Minibinder design against a betaproteobacterial heme-binding protein

Target sequence: MTTPRRRFALVFALFASCFTLGAQAQLIDKKALSLAEARKALIAATEEARKSNVNAMIAVVDDGGFLVAYEKADKAGRISTDVAIGKARAAALFRRSTAGLEEAVPKRPAMVTIPDQVLLQGGMPISVDGEVIGGVGVSGGSPQQDEVIAAAGANAVGVKR

Starting binder sequence: DDDDVYRDDFGRVWVTAPDFKFEREKTPDRTLVFVRYSGPSDRRSRRRDRRLQEEIVKLLVREDDDELLDALRRLIRRARS

Predicted starting complex, target first:
């Protein structure tokens, strides 16, 4: 006969079994950016863009550089569409700010030939627990404004950011 | 074609491709686009998907609603050929 304590023990044992079975993995567990977290990034970046009076285009990509979310202010310029996506992709794939990448270009000018990426200030990696899981790219303001907006978006991802 | 590109009862535009799905939402002063991607299997597919996604986004944020669905359908048909 099962008592309430035995049922709790069985549930706890099942959790422990699943936990120990996971220890056999030669696979790497990685966090993936969800649509809900990408929406939080857009909301936070939009708030910063409004504070800065910037008509921004904001792109959010996953760790493979694939677009997850995008936002265009109605007054933002058309040319900026490709730039925001390219900055987000560069930040995610290189796992560092595009301001840092831009600073490296004079020493390695061939970096600008890497396709589908933009190495201009305004892209920030999304980091959770020390792992880069995506990127945010912003265009439409000054390079400094774009970076502040991108950082606001990137910092909004995760339980604590 | 009509199933792959449509407007729902809430005015959102949906675009379905083999490897990803887009949702477009409008607010009074901005356009938002969300993408769910099922994952590319190889390097050529991943590069094609990125470029196609960029083309779709350009339409979703630029075209008005009257011609948007037809423009999206033409783009997707070309990408499949």
């Amino acid at each position: 006969m099962t008592t309430p304590r035995r049922r709790f023990a069985l549930v706890f044992a099942l959790f422990a079994s699943c936990f120990t079975l996971g220890a056999q993995a030669q696979l790497i567990d990685k966090k993936a950016l969800s649509l809900a977290e990408a929406r939080k990034a857009l909301i936070a970046a939009t708030e910063e863009a409004r504070k800065s009076n910037v008509n921004a285009m904001i792109a959010v990509v996953d760790d493979g550089g694939f677009l997850v979310a995008y936002e265009k202010a109605d007054k933002a310029g058309r040319i900026s569409t490709d730039v925001a996506i390219g900055k987000a992709r560069a930040a995610a794939l290189f796992r560092r700010s595009t301001a840092g990448l831009e600073e490296a270009v004079p020493k390695r000018p061939a970096m600008v030939t890497i396709p589908d990426q933009v190495l201009l200030q305004g892209g920030m990696p999304i980091s959770v627990d020390g792992e880069v899981i995506g990127g945010v790219g912003v265009s439409g303001g000054s390079p400094q404004q774009d970076e502040v907006i991108a950082a606001a978006g990137a910092n909004a991802v995760g339980v604590k950011r | 074609d009509d199933d792959d590109v449509y407007r729902d009862d809430f005015g959102r535009v949906w675009v379905t491709a083999p490897d990803f799905k887009f949702e477009r939402e409008k607010t009074p002063d901005r356009t938002l686009v969300f993408v769910r991607y099922s994952g590319p299997s190889d390097r050529r597919s991943r590069r094609r998907d990125r470029r196609l996604q960029e083309e779709i986004v350009k339409l979703l944020v630029r075209e008005d609603d009257d011609e948007l669905l037809d423009a999206l359908r033409r783009l997707i048909r070309r990408a499949r050929s």

All structures and effects on binding described here come from computation, not from measurement.

1. The first trial is F34R, on the binder's fourth strand, where the phenylalanine rests against target L35, R39, L42 and A69. Predicted affinity falls sharply, and the starting design remains the incumbent. The arginine loses that packing and sits near target R39, whose salt bridge with binder E25 also disappears. Repulsion between the arginines probably compounds the loss of a well-fitting ring.

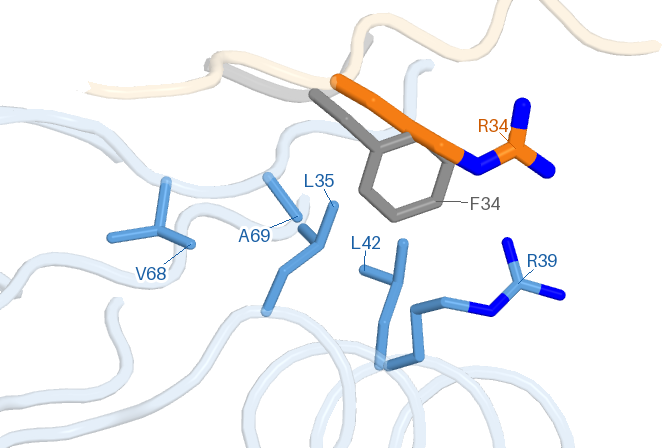
F34R with target L35, R39, L42 and A69; in the close-ups, old side chains are gray, new ones orange and target residues blue. These views use one predicted model apiece and draw its polar contacts as dashes; the text counts only contacts that most of the models share.

2. E25A/Y37H changes a third-strand glutamate paired with target R39 and a fourth-strand tyrosine lying against target F66. The prediction hardly moves, so neither swap is kept. A25 has no lasting contact, but binder E23 takes over the salt bridge, which may cover the loss. H37 still meets target F66 and adds a hydrogen bond to the backbone of target L67.

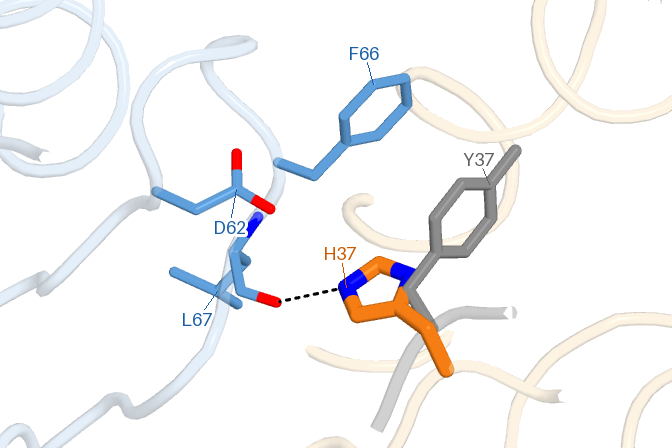
Y37H with target D62, F66 and L67.

3. Next comes V35A/K58R. Binder V35, on the fourth strand, contacts target L67 and V68 and shares a backbone hydrogen bond with V68, while K58, on the first helix, forms a salt bridge with target D82. The pair comes out ahead in the prediction and becomes the incumbent. A35 keeps the backbone bond but sheds the side-chain packing, and R58 keeps the bridge. Binder R50 and R51 gain packing against target G65 and D116, respectively. A smaller side chain may let the binder settle closer, or arginine may suit the bridge better; the two effects cannot be separated.

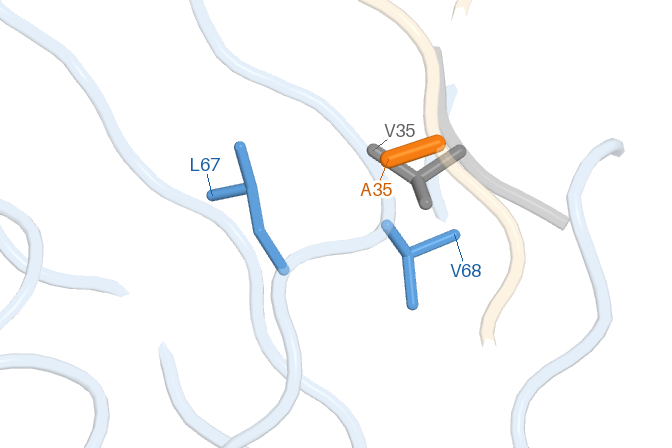
V35A with target L67 and V68.

4. E54V replaces a first-helix glutamate that touches target I85 and pairs with target R89, but also lies near the acidic target D82. Predicted affinity rises, and this design is the new incumbent. Valine keeps the I85 contact, binder R50 and Q53 gain hydrogen bonds with target R89, and binder A35 now reaches target L67, although binder D49 leaves target F66. Removing the repulsion and offering I85 a nonpolar partner likely outweighs the lost salt bridge.

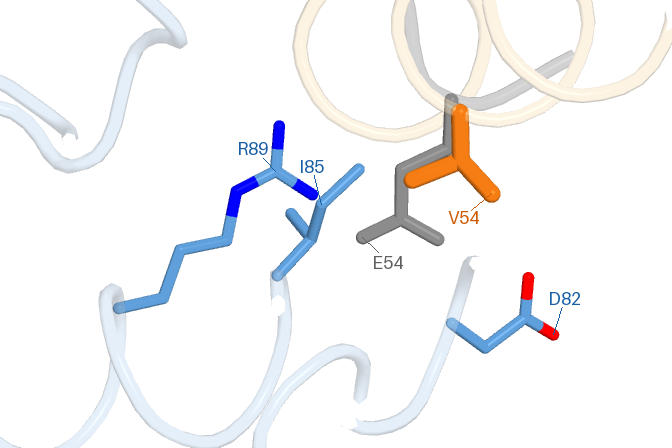
E54V with target D82, I85 and R89, the old binder laid onto the new pose.

5. In V57T/L69E, the first-helix valine sits against target Y70 and I85, and the second-helix leucine has no regular partner on the target. Predicted binding is about level, and the incumbent stays. T57 holds both contacts and adds target L67 and T81, while binder Q53 loses its hydrogen bond to target R89. E69 stays out of the interface. Threonine's valine-like shape may explain the tolerance.

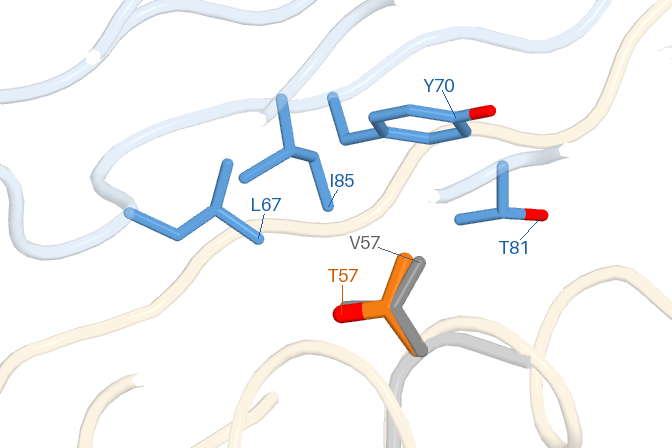
V57T with target L67, Y70, T81 and I85.

6. V61S alters a first-helix residue that leans on target Y70 and K72. The swap is computed to be neutral and is dropped. Serine only grazes those residues, but binder V33 gains contact with target Y70, perhaps making up the difference.

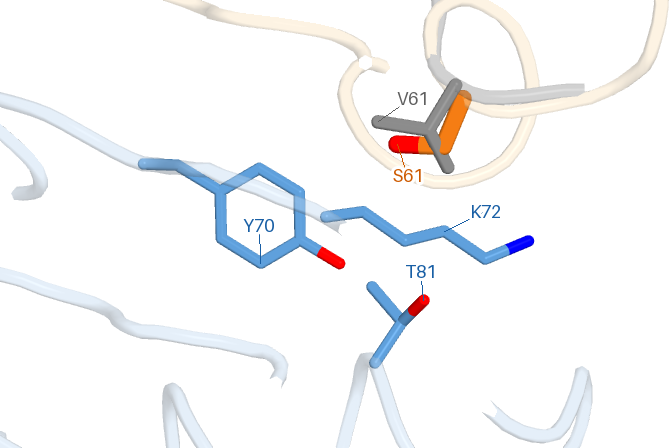
V61S with target Y70, K72 and T81.

7. R36S shortens a fourth-strand side chain that only brushes target L67. Predicted affinity holds steady, leaving the incumbent in place. Serine's contact is just as faint, which suggests that the arginine contributes little.

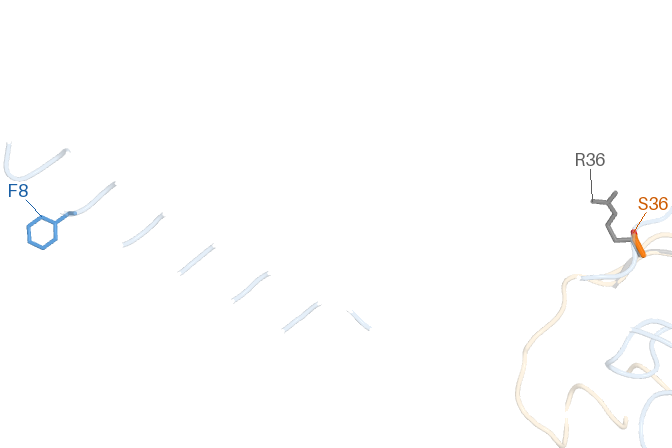
R36S with target F8.

8. F34E puts an acid in place of the binder ring that meets target L35, R39, L42 and A69. It ties with the incumbent in the prediction and is not adopted. Of the ring's packing, E34 retains only target L35, but it forms a salt bridge with target R39. Binder V33 gains target Y70, binder L32 loses target E71, and binder D29 and R30 part from target R50, ending both an attraction and a repulsion. Given the arginine in trial 1, charge seems to matter here: pairing with target R39 can apparently compensate for lost packing.

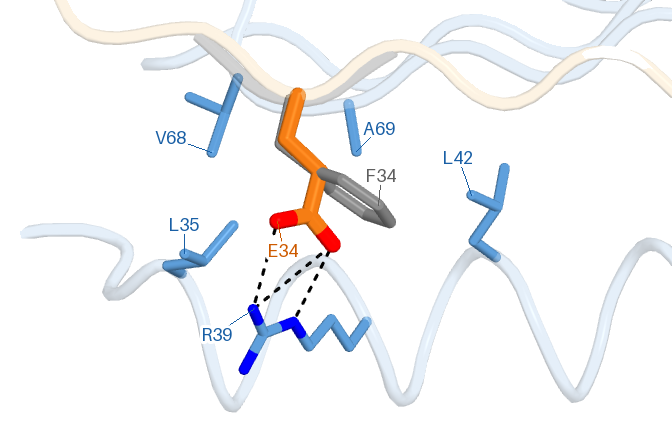
F34E with target L35, R39, L42, V68 and A69.

9. F34E/R36S combines the previous two swaps, removing the ring from its patch around target L35 and R39 and the arginine from beside target L67. The prediction is essentially unchanged, and so is the incumbent. E34 again contacts target L35 and pairs with R39, and S36 stays marginal. Binder V33 gains target Y70, while binder D29 loses its bridge to target R50. The swaps show no sign of reinforcing each other.

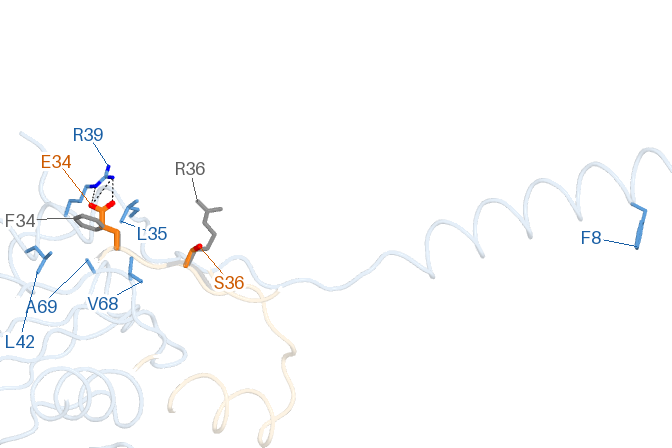
F34E/R36S with target F8, L35, R39, L42, V68 and A69.

10. L32V trims a fourth-strand leucine that lies along target E71. The variant is predicted to bind about as well as the incumbent and is set aside. Valine maintains the contact, so a shorter nonpolar side chain appears sufficient.

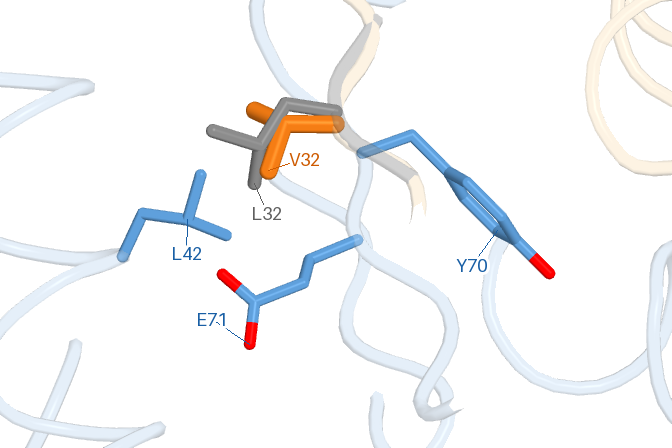
L32V with target L42, Y70 and E71.

11. F34V/R51I changes the ring facing target L35, R39, L42 and A69, along with a first-helix arginine that both rests against and pairs with target D116. The combination is computed to be unfavorable, and the incumbent stands. V34 reaches only target L35, and I51 touches D116 without a salt bridge. Binder D29 also loses target R50, and binder L32 loses target E71. Unlike glutamate, valine offers no charge pair in exchange for the ring's packing, but either swap could account for the decline.

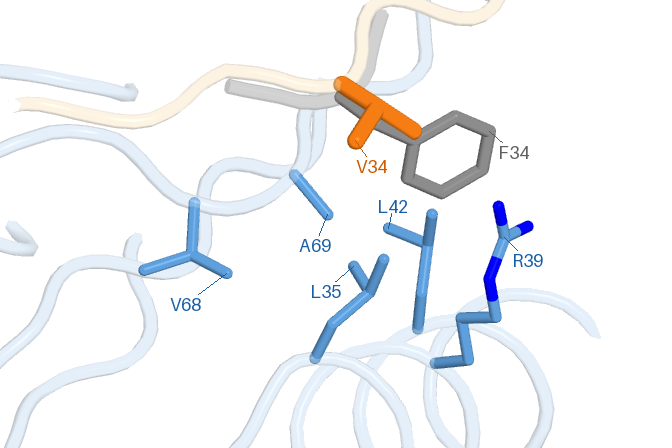
F34V with target L35, R39, L42, V68 and A69.

12. R46K exchanges one base for another in the first helix, where the arginine lies against target F66. Predicted affinity stays much the same, and the swap is not carried forward. Lysine makes the same contact, plausibly because either long side chain can lie across the ring.

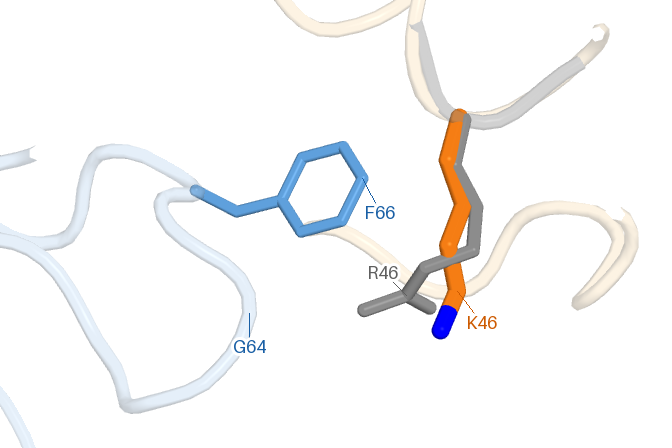
R46K with target G64 and F66.

13. Y6F/Y37H changes a first-strand tyrosine with no persistent target contact and the tyrosine next to target F66. The prediction shows no real difference, so the incumbent remains. Binder F6 does not engage the target, and H37 contacts target F66, this time without the backbone hydrogen bond of trial 2. Either ring seems adequate at position 37.

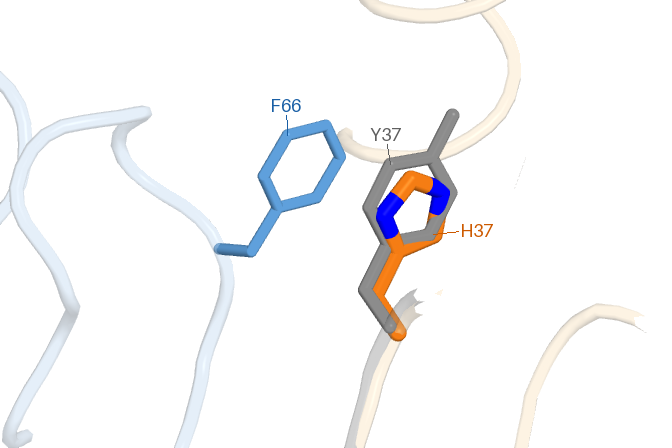
Y37H with target F66.

14. R30L/R50E replaces two binder arginines. R30, on the fourth strand, touches and pairs with target E71, close to the positive target R50. Binder R50, on the first helix, contacts target G65, F66 and R89, with backbone-mediated hydrogen bonds to G64 and R89. The variant comes out behind in the prediction and is discarded. L30 touches target E71 and A73 but forms no bridge. E50 keeps target F66 and R89, loses both glycines and sits near the acidic D116. Binder A35 and R51 lose packing as well, and new contacts from binder F20, K26 and T31 evidently do not compensate. The lost polar bonds and new repulsion are likely causes, though neither swap is tested alone.

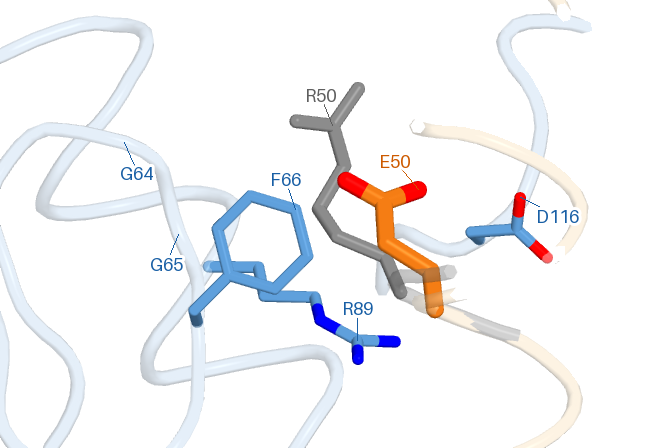
R50E with target G64, G65, F66, R89 and D116.

15. K21L changes a third-strand lysine that has no consistent contact with the target. Its computed effect is negligible, and the incumbent is retained. Leucine finds no partner either, so the added hydrophobicity probably goes unused.

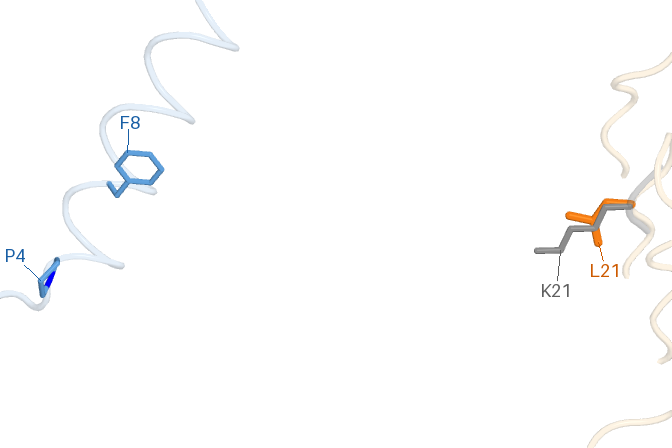
K21L with target P4 and F8.

16. R47Q removes a charge from the first helix, where the arginine skims target P115 and D116. Predicted binding is much as before, and the swap is not kept. Glutamine touches both just as lightly, and binder V33 gains contact with target Y70. The charge appears dispensable in this pose.

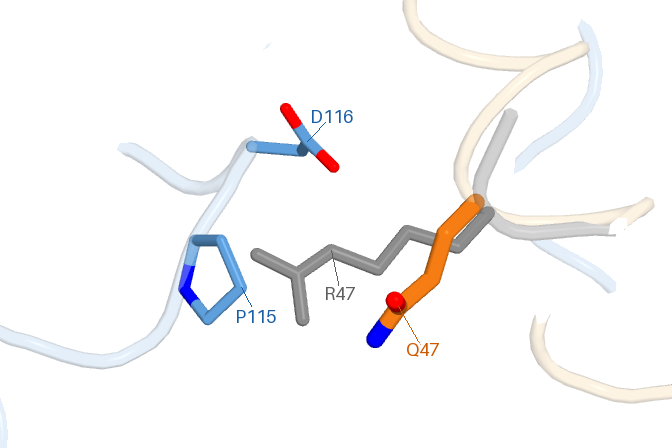
R47Q with target P115 and D116.

The best design overall is the incumbent from trial 4, which carries V35A/E54V/K58R and is predicted to bind better than the starting design, with a confidently modelled interface.

Final binder sequence: DDDDVYRDDFGRVWVTAPDFKFEREKTPDRTLVFARYSGPSDRRSRRRDRRLQVEIVRLLVREDDDELLDALRRLIRRARS

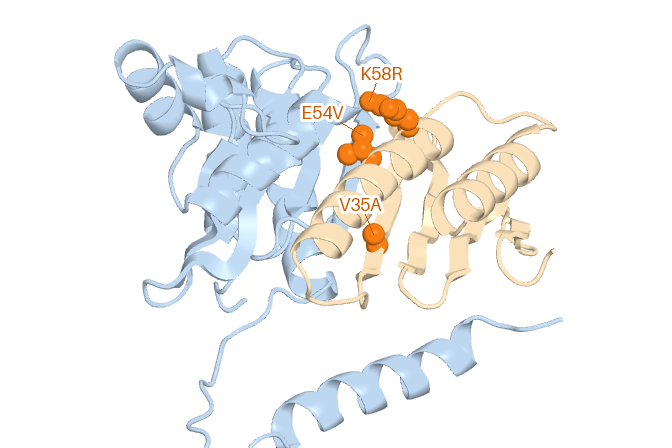
The final complex, with the target in pale blue, the binder in pale orange and side chains that differ from the start as orange spheres.

For this target, the predictions favor a binder strand running alongside the target's own, with binder positions 29, 31, 33 and 35 making backbone hydrogen bonds to target D74, K72, Y70 and V68. Alanine suffices at binder position 35. Position 34 does best with phenylalanine covering the patch around target L35 and L42, or with glutamate pairing with target R39.

On the binder's first helix, the predictions favor nonpolar valine at 54 against target I85, valine or threonine at 57 against target Y70, and a base at 58 for target D82. Target F66 accepts tyrosine or histidine at binder position 37 and either arginine or lysine at 46. Binder R30, R50 and R51 are worth keeping for their bonds to target E71, G64 and D116, respectively, though the evidence comes only from paired swaps. Binder positions 21, 32, 36, 47 and 61 tolerate the replacements tried.

The predictions argue most strongly against a positive charge at binder position 34, beside target R39. They also disfavor an acid at 54, near target D82, and, less certainly, an acid at 50 or a small nonpolar side chain at 34.